User: The sulfur carrier protein TusA offers a largely helical site where greasy side chains lie among charged and polar ones. How can an antibody cover the first kind while satisfying the second?

The target is: MTDFTPDAILDATGLNCPEPVMMLHQHVRNLAAGGLLKVIATDPSTRRDIPKFCNFLGHELLQQQEDAGTFLYWIRKKAD

The starting Fv is: VH: QVQLVQSGAEVKKPGSSVKVSCKASGYTFLKHPIHWVRQAPGQGLEWMGIIMPFFGEAYYNQRFKGRVTITADESTSTAYMELSSLRSEDTAVYYCARGEGEQWYFAYWGQGTLVTVSS VL: DIVMTQTPLSLSVTPGQPASISCRSSQSLVRVFGFNMLHWYLQKPGQSPQLLIYKASNRASGVPDRFSGSGSGTDFTLKISRVEAEDVGVYYCMQDVLLVLTFGQGTKLEIK

Here is the predicted structure of the unmutated complex.
């Protein structure tokens, strides 16, 4: 299944570094283990920073897309 | 066990700068944000900002108008808060704090550092 | 910024009696998963703040069960069922819904 229904959405559009990553940290901590977060961003730095966040903290980046200056990320919170 | 140990009290003149250290131990320093909170004498708590040591990125309360700089040194597991252009109203106890696990509610606090600004 | 308003600002209580402290926020503190991101701290005289209650109603480790938190949305309450001498200090609520964290102005609890 390539269509992921998120448990929560983080709208980080219009925000620039470091705000999207700070908000991502703030939102992921509120997910249940295995929870799915969709992130919507417009700052190109998120293309590097969000995968780095997921890799370092052990969360799973299920998908990322780019659509006309908008960047989309689907993140599953690690099991704890 | 998690510990946050801060540098000692300082007396400063108006217009100068102060840099307070917060040495962390008992956990993986890079994995947890460090926050700074201050308290003027007889006053409440005021959040100053946060650093995520892994990213080296800090975010600040705009009330400090670019006078605050928060940094981290991975090699010494130490966070720093530097406040410049000091005024008498910056006299306060400055705390570093860390959340429980991945949270931002503060389960761990440093002992506090009194900074006195007087001429 | 979310404004946090505590009432009362000062409270004088006879030992063994209950105490109640209110905290109101200018915006809802509920996240998508239903968590209320409202926390309570106690600062005893001469000490650093200590966490009492997190996410509105969960007691922090080592906190006696006479402390309880309740509320949702914008209205929250900290209750102490039987006040003891060691409970003296200033109580603060805090939100972490927005990136700029904000505290209530504090409620000083005294023994009369």
């Amino acid at each position: 299944m390539t269509d992921f229904t998120p448990d929560a959405i983080l709208d980080a559009t219009g925000l620039n570094c470091p705000e999207p990553v700070m908000m991502l940290h703030q939102h992921v901590r509120n997910l249940a283990a295995g929870g799915l977060l969709k992130v919507i961003a417009t700052d190109p730095s998120t293309r590097r920073d969000i995968p780095k966040f997921c890799n370092f903290l052990g969360h799973e980046l299920l998908q990322q897309q780019e659509d006309a200056g908008t960047f989309l990320y689907w993140i599953r919170k690690k099991a704890d | 066990q998690v510990q946050l140990v801060q540098s000692g009290a300082e007396v400063k003149k108006p217009g100068s700068s102060v840099k307070v250290s917060c040495k962390a131990s008992g956990y993986t320093f890079l994995k947890h944000p460090i926050h700074w909170v201050r308290q003027a004498p007889g006053q409440g708590l005021e959040w100053m900002g946060i650093i995520m040591p892994f990213f080296g990125e800090a975010y600040y309360n705009q009330r400090f108008k670019g006078r605050v700089t928060i940094t981290a040194d991975e090699s010494t597991s130490t966070a720093y808060m530097e406040l410049s252009s000091l005024r008498s109203e910056d006299t306060a106890v400055y705390y570093c704090a860390r959340g429980e696990g991945e949270q931002w509610y503060f389960a761990y606090w440093g002992q506090g550092t009194l900074v006195t600004v007087s001429s | 910024d979310i404004v946090m308003t505590q009432t009362p600002l000062s409270l004088s209580v006879t030992p063994g009696q209950p105490a109640s402290i209110s905290c109101r926020s200018s915006q809802s503190l509920v996240r998508v998963f239903g968590f209320n991101m409202l926390h309570w701290y106690l600062q005893k005289p001469g000490q650093s703040p200590q966490l009492l209650i997190y996410k509105a109603s969960n007691r922090a480790s080592g906190v006696p069960d006479r402390f309880s938190g309740s509320g949702s949305g914008t209205d929250f309450t900290l209750k102490i069922s039987r006040v003891e001498a060691e409970d003296v200090g200033v109580y603060y609520c805090m939100q972490d819904v927005l990136l700029v964290l904000t505290f209530g102005q504090g409620t000083k609890l005294e023994i009369k």

Expert: Comparing each variant with its parent, the best design so far, helps answer that. Every structure and effect here comes from computation, not measurement. Numbering is sequential along each chain, with no antibody scheme. Binder residues are marked heavy or light, and the rest belong to TusA.

User: Tell me whether M to T at heavy position 52, with F to Y at light position 35, affects binding.

Expert: It seems to: predicted binding weakens greatly. In the parent, heavy M52 lies against V21, M22 and H25, and light F35 touches N30. The variant has no reliable pose. Threonine may be too short for that patch, but neither replacement can be blamed separately.

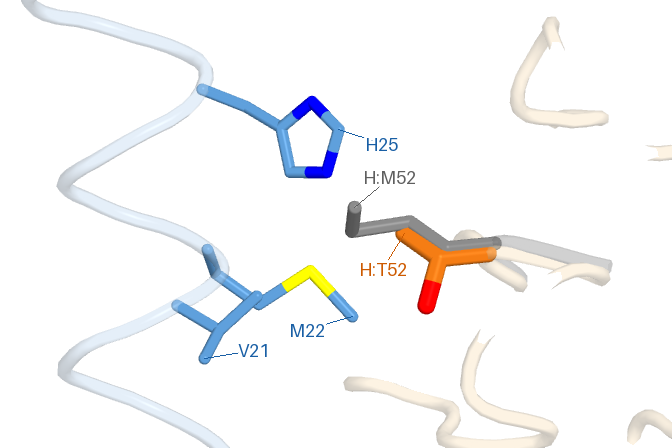
M to T at heavy position 52 near target V21, M22 and H25, with the old side chain gray, the new one orange and target residues blue. In every panel, a dashed line is a polar contact in that particular model; the text follows the consensus of the predictions, so the two can differ.

User: Say whether E to Y at heavy position 57 hurts or helps.

Expert: It helps greatly in the prediction, and this variant becomes the parent. The glutamate in CDR-H2 touches only P18. Tyrosine rests against C17, P18 and D49 and hydrogen-bonds to R48 and D49. A ring with a polar tip probably suits this mixed surface better than a negative charge near D49.

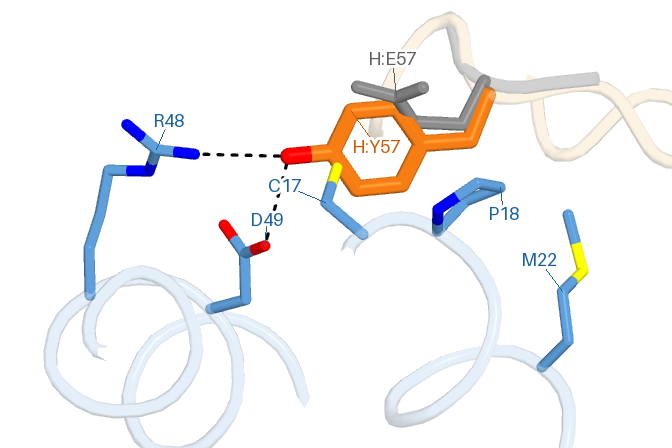
E to Y at heavy position 57, with target C17, P18, R48 and D49.

User: Is P to A at heavy position 33, with E to L at heavy position 102, likely to hurt the interaction?

Expert: Yes, it is predicted to hurt. Heavy position 33 only grazes H25 with either residue. Heavy position 102 trades a hydrogen bond to H59 for contact with R29, and light V97 loses its backbone bond to Q26. The lost bonds may outweigh the added packing, though the two replacements' effects are entangled.

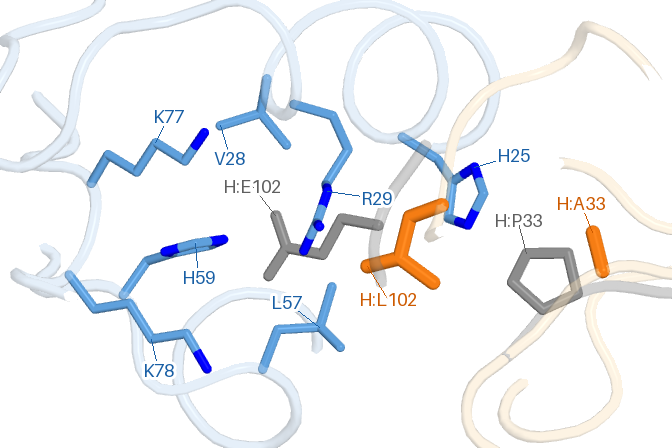
P to A at heavy position 33 and E to L at heavy position 102, with target H25, R29 and H59.

User: Does W to A at heavy position 104 strengthen the hold on TusA?

Expert: No, modelled binding gets weaker. This CDR-H3 tryptophan hydrogen-bonds to H25 and lies against both H25 and R29. Alanine just brushes R29, presumably lacking the reach and the ring donor to do either job.

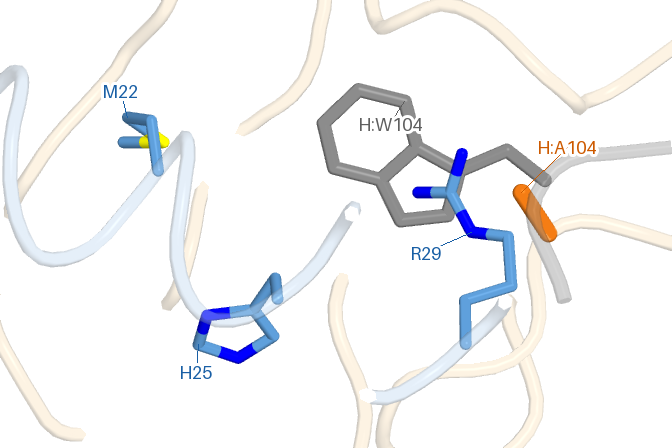
W to A at heavy position 104, with target M22, H25 and R29.

User: Claim: Y to W at heavy position 57, with Y to R at heavy position 59, beats the parent. Agree or disagree?

Expert: Disagree; it is predicted to bind far worse. Tryptophan keeps the packing at heavy position 57 and adds V21, but loses the hydrogen bonds to R48 and D49. Heavy R59 still touches M22 and makes a salt bridge to E19 in place of tyrosine's hydrogen bond and packing. Either missing tyrosine could be responsible.

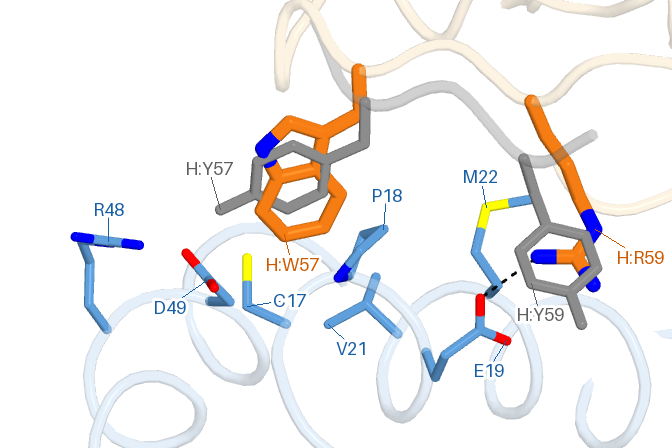
Y to W at heavy position 57 and Y to R at heavy position 59, with target E19, R48 and D49.

User: Tell me whether F to Y at light position 33 affects binding.

Expert: It doesn't appear to in the prediction, so the parent stays. Both rings touch D7 and L31 from CDR-L1. Tyrosine gains a hydrogen bond to the D7 backbone and loses contact with A32, perhaps an even trade.

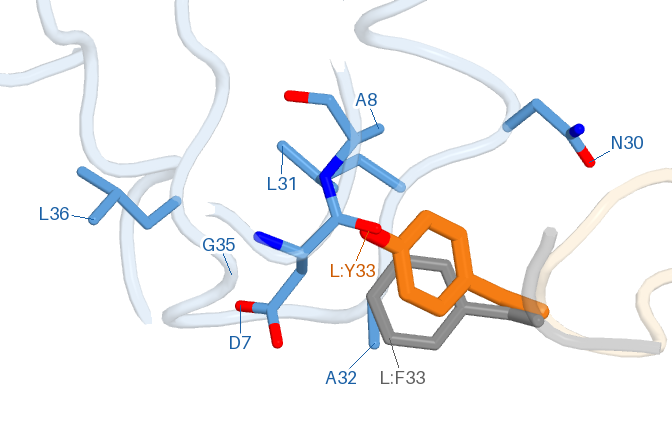
F to Y at light position 33, with target D7, L31 and A32.

User: Say whether F to L at heavy position 54 hurts or helps.

Expert: It helps predicted binding and is carried forward. Leucine keeps the contacts with K52 and F56, while its backbone gains a hydrogen bond to K52. Heavy K31 also reaches L57. The smaller side chain may let CDR-H2 settle more snugly against the helix.

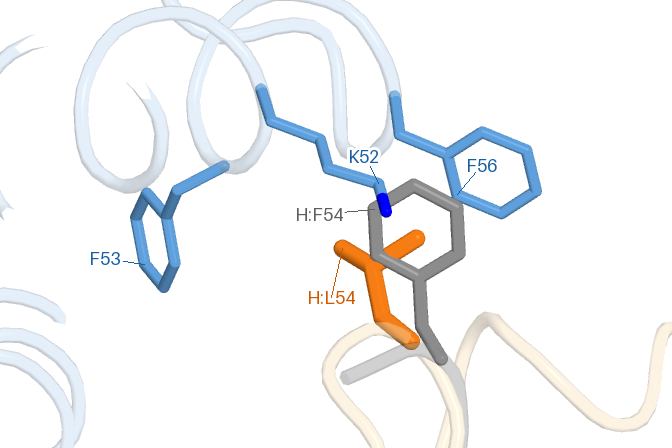
F to L at heavy position 54, with target K52, F53 and F56.

User: Is F to M at heavy position 55, with L to F at light position 99, likely to hurt?

Expert: No, computed binding stays about the same, and neither is kept. Heavy M55 retains V21, D49 and F53 but lets go of K52. Light F99 adds E19 to that position's contacts with M22, M23 and Q26. Both remain hydrophobic, which may explain the tolerance, though opposing effects could also cancel.

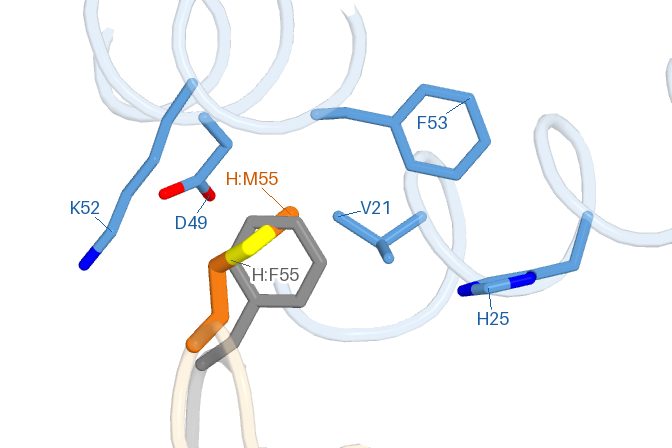
F to M at heavy position 55, with target V21, D49, K52 and F53.

User: Does L to V at heavy position 30 strengthen the hold?

Expert: No, predicted binding stays roughly where it is, and leucine remains. It rests on F56, which the shorter valine hardly reaches, and heavy K31 loses its F56 contact too. These CDR-H1 contacts seem to contribute little.

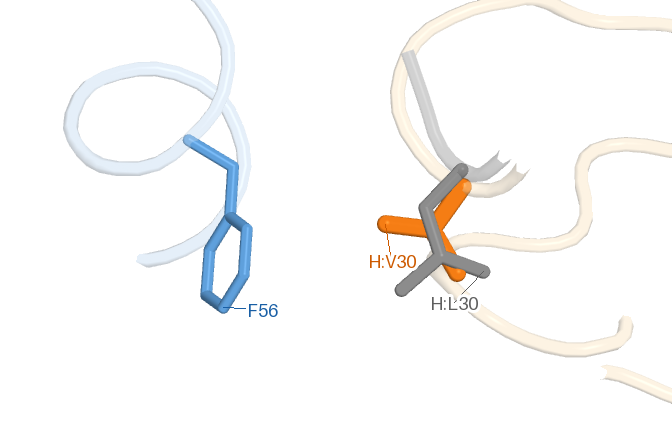
L to V at heavy position 30, with target F56.

User: Claim: P to N at heavy position 33, with E to L at heavy position 102, beats the parent. Agree or disagree?

Expert: Agree, it is predicted to bind better, and both replacements enter the parent. Heavy N33 hydrogen-bonds to H25, which proline only grazes. Heavy position 102 gives up a salt bridge with K77, keeps R29 and now also nestles against H25, V28 and F53. Heavy Q103 gains a hydrogen bond to N30.

The same leucine fares worse alongside heavy A33, so asparagine may help seat it. That earlier parent also differs at heavy position 54, however, so the credit belongs to the pair.

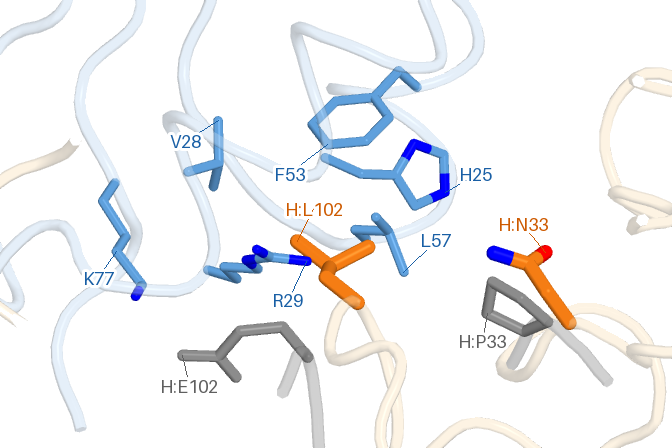
P to N at heavy position 33 and E to L at heavy position 102, with target H25, V28, R29, F53 and K77.

User: Tell me whether Y to R at heavy position 59 affects binding on its own.

Expert: It seems to: modelled binding weakens sharply. Tyrosine covers P18, E19 and M22 and hydrogen-bonds to E19. Arginine keeps M22 and forms a salt bridge with E19, while heavy N33 and heavy Q103 lose their hydrogen bonds. Both variants with this arginine fare badly, suggesting that charge pairing cannot replace the ring's fit.

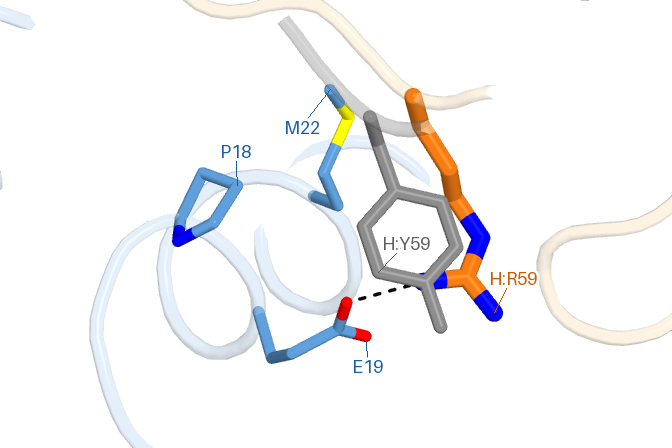
Y to R at heavy position 59, with target P18, E19 and M22.

User: Say whether K to F at light position 55 hurts or helps.

Expert: It hurts predicted binding badly. The CDR-L2 lysine hydrogen-bonds to N30, whereas phenylalanine has no side-chain donor and finds no lasting contact. Heavy L102 also loses H25, V28 and R29, so the lysine may help position the wider interface.

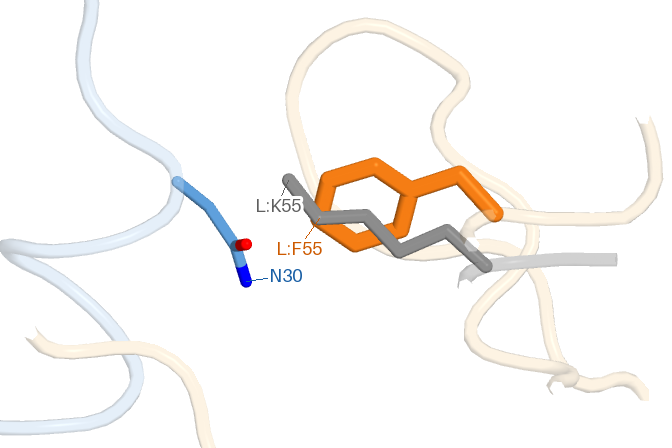
K to F at light position 55, with target N30.

User: Is L to R at heavy position 102, with L to F at light position 99, likely to hurt?

Expert: Yes, a large loss is predicted. Heavy R102 leaves H25, V28, R29 and F53 for L57 and H59. Light F99 keeps M22 but exchanges E19 for M23 and Q26, and heavy Y59 loses its bond to E19. Putting charge at a partly greasy patch beside R29 is the likelier cause, though it is not isolated here.

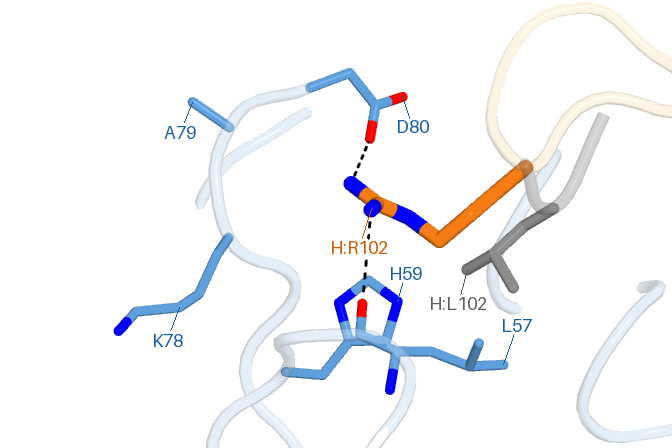
L to R at heavy position 102, with the old binder laid onto the new pose near target L57 and H59.

User: Does N to H at heavy position 33 strengthen the hold?

Expert: No, computed binding gets much weaker. Histidine keeps the hydrogen bond to H25 and even adds packing there, so its own contacts do not explain the drop. Its bulk may disturb CDR-H3, since heavy W104 loses H25 and heavy Q103 loses its bonds to the R29 backbone and N30.

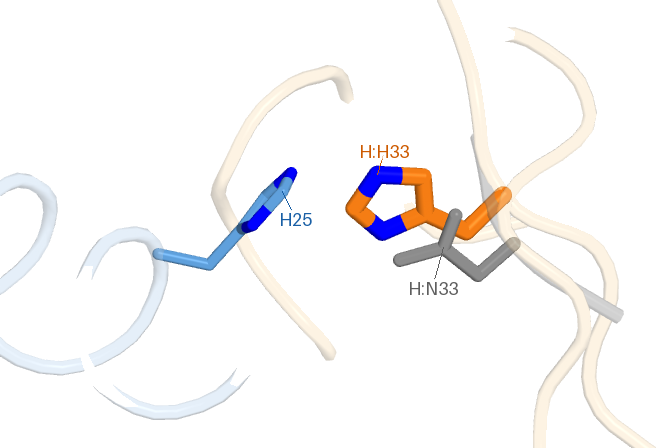
N to H at heavy position 33, with target H25.

User: Claim: D to K at light position 96 gives a better binder than the parent. Agree or disagree?

Expert: Disagree; it is expected to bind far worse. The CDR-L3 aspartate holds R29 through a salt bridge and a backbone hydrogen bond. Lysine would put two positive charges together, a plausible cause, though the variant cannot be placed with confidence.

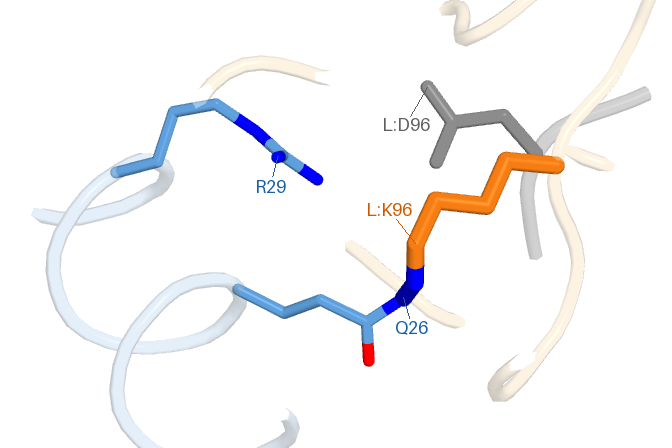
D to K at light position 96, with target Q26 and R29.

User: Tell me whether L to I at both heavy position 102 and light position 99 affects binding.

Expert: It seems to: predicted binding falls steeply. Heavy I102 touches the same residues as leucine, while light I99 keeps M22 but loses E19. Heavy Y59 loses its bond to E19, and heavy Q103 releases R29. Branching nearer the backbone may displace these neighbours, but which replacement matters more is unresolved.

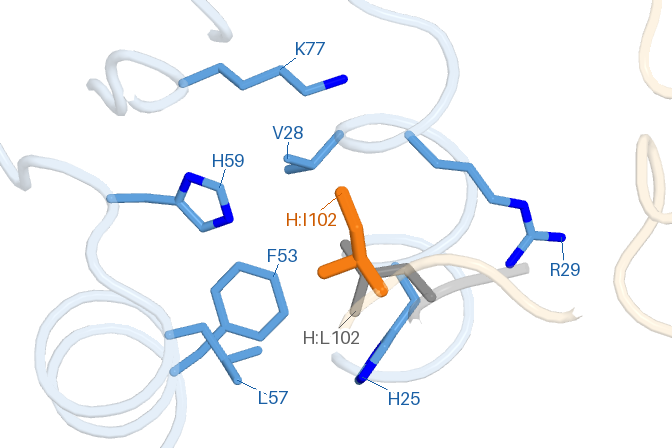
L to I at heavy position 102, with target H25, V28, R29 and F53.

User: Say whether L to Q at light position 98 hurts or helps.

Expert: It hurts greatly in the prediction. Both residues merely skim Q26, so the local contacts offer no explanation. Elsewhere, heavy M52 loses H25 and heavy Q103 loses both hydrogen bonds, hinting at an indirect effect through loop shape.

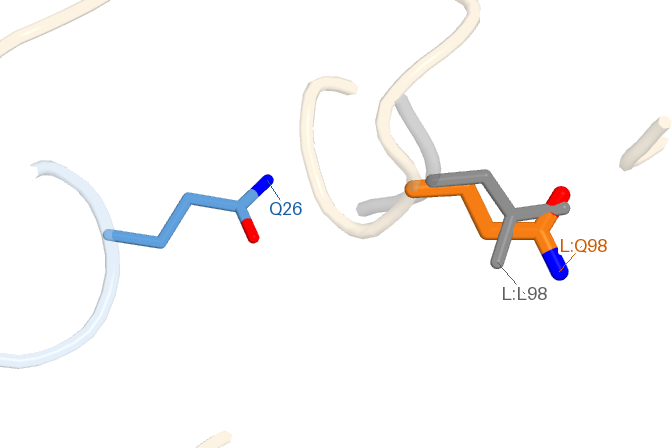
L to Q at light position 98, with target Q26.

User: Which design comes out best overall?

Expert: The one with four heavy-chain replacements: P to N at position 33, F to L at position 54, E to Y at position 57 and E to L at position 102. It is predicted to bind far better than the start, with a confidently modelled interface.

Its sequence is: VH: QVQLVQSGAEVKKPGSSVKVSCKASGYTFLKHNIHWVRQAPGQGLEWMGIIMPLFGYAYYNQRFKGRVTITADESTSTAYMELSSLRSEDTAVYYCARGEGLQWYFAYWGQGTLVTVSS VL: DIVMTQTPLSLSVTPGQPASISCRSSQSLVRVFGFNMLHWYLQKPGQSPQLLIYKASNRASGVPDRFSGSGSGTDFTLKISRVEAEDVGVYYCMQDVLLVLTFGQGTKLEIK

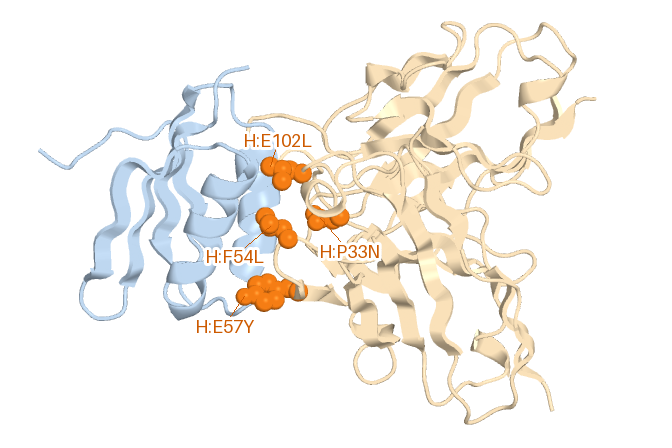
The whole final complex, with TusA pale blue, the binder pale orange and side chains that differ from the start as orange spheres.

User: What does this target want from a binder?

Expert: The predictions favor tyrosines at heavy positions 57 and 59, combining packing around P18 with hydrogen bonds to R48, D49 and E19. They favor hydrophobic cover from heavy M52, L54 and F55, and a large ring at heavy position 104. Around the target's H25, they prefer a small polar asparagine at heavy position 33 paired with leucine at heavy position 102. Light D96 supplies the negative charge for R29, and light K55 a donor for N30.

Heavy position 30 and light position 33 tolerate the conservative replacements tried, while light L98 is best left alone despite its slight contact. The predictions argue against arginine at heavy position 59, histidine at heavy position 33, charge reversal facing R29, and the paired replacements that remove heavy L102 and light L99. They also caution against disturbing heavy Q103, whose hydrogen bonds to R29 and N30 disappear in several poorly ranked variants.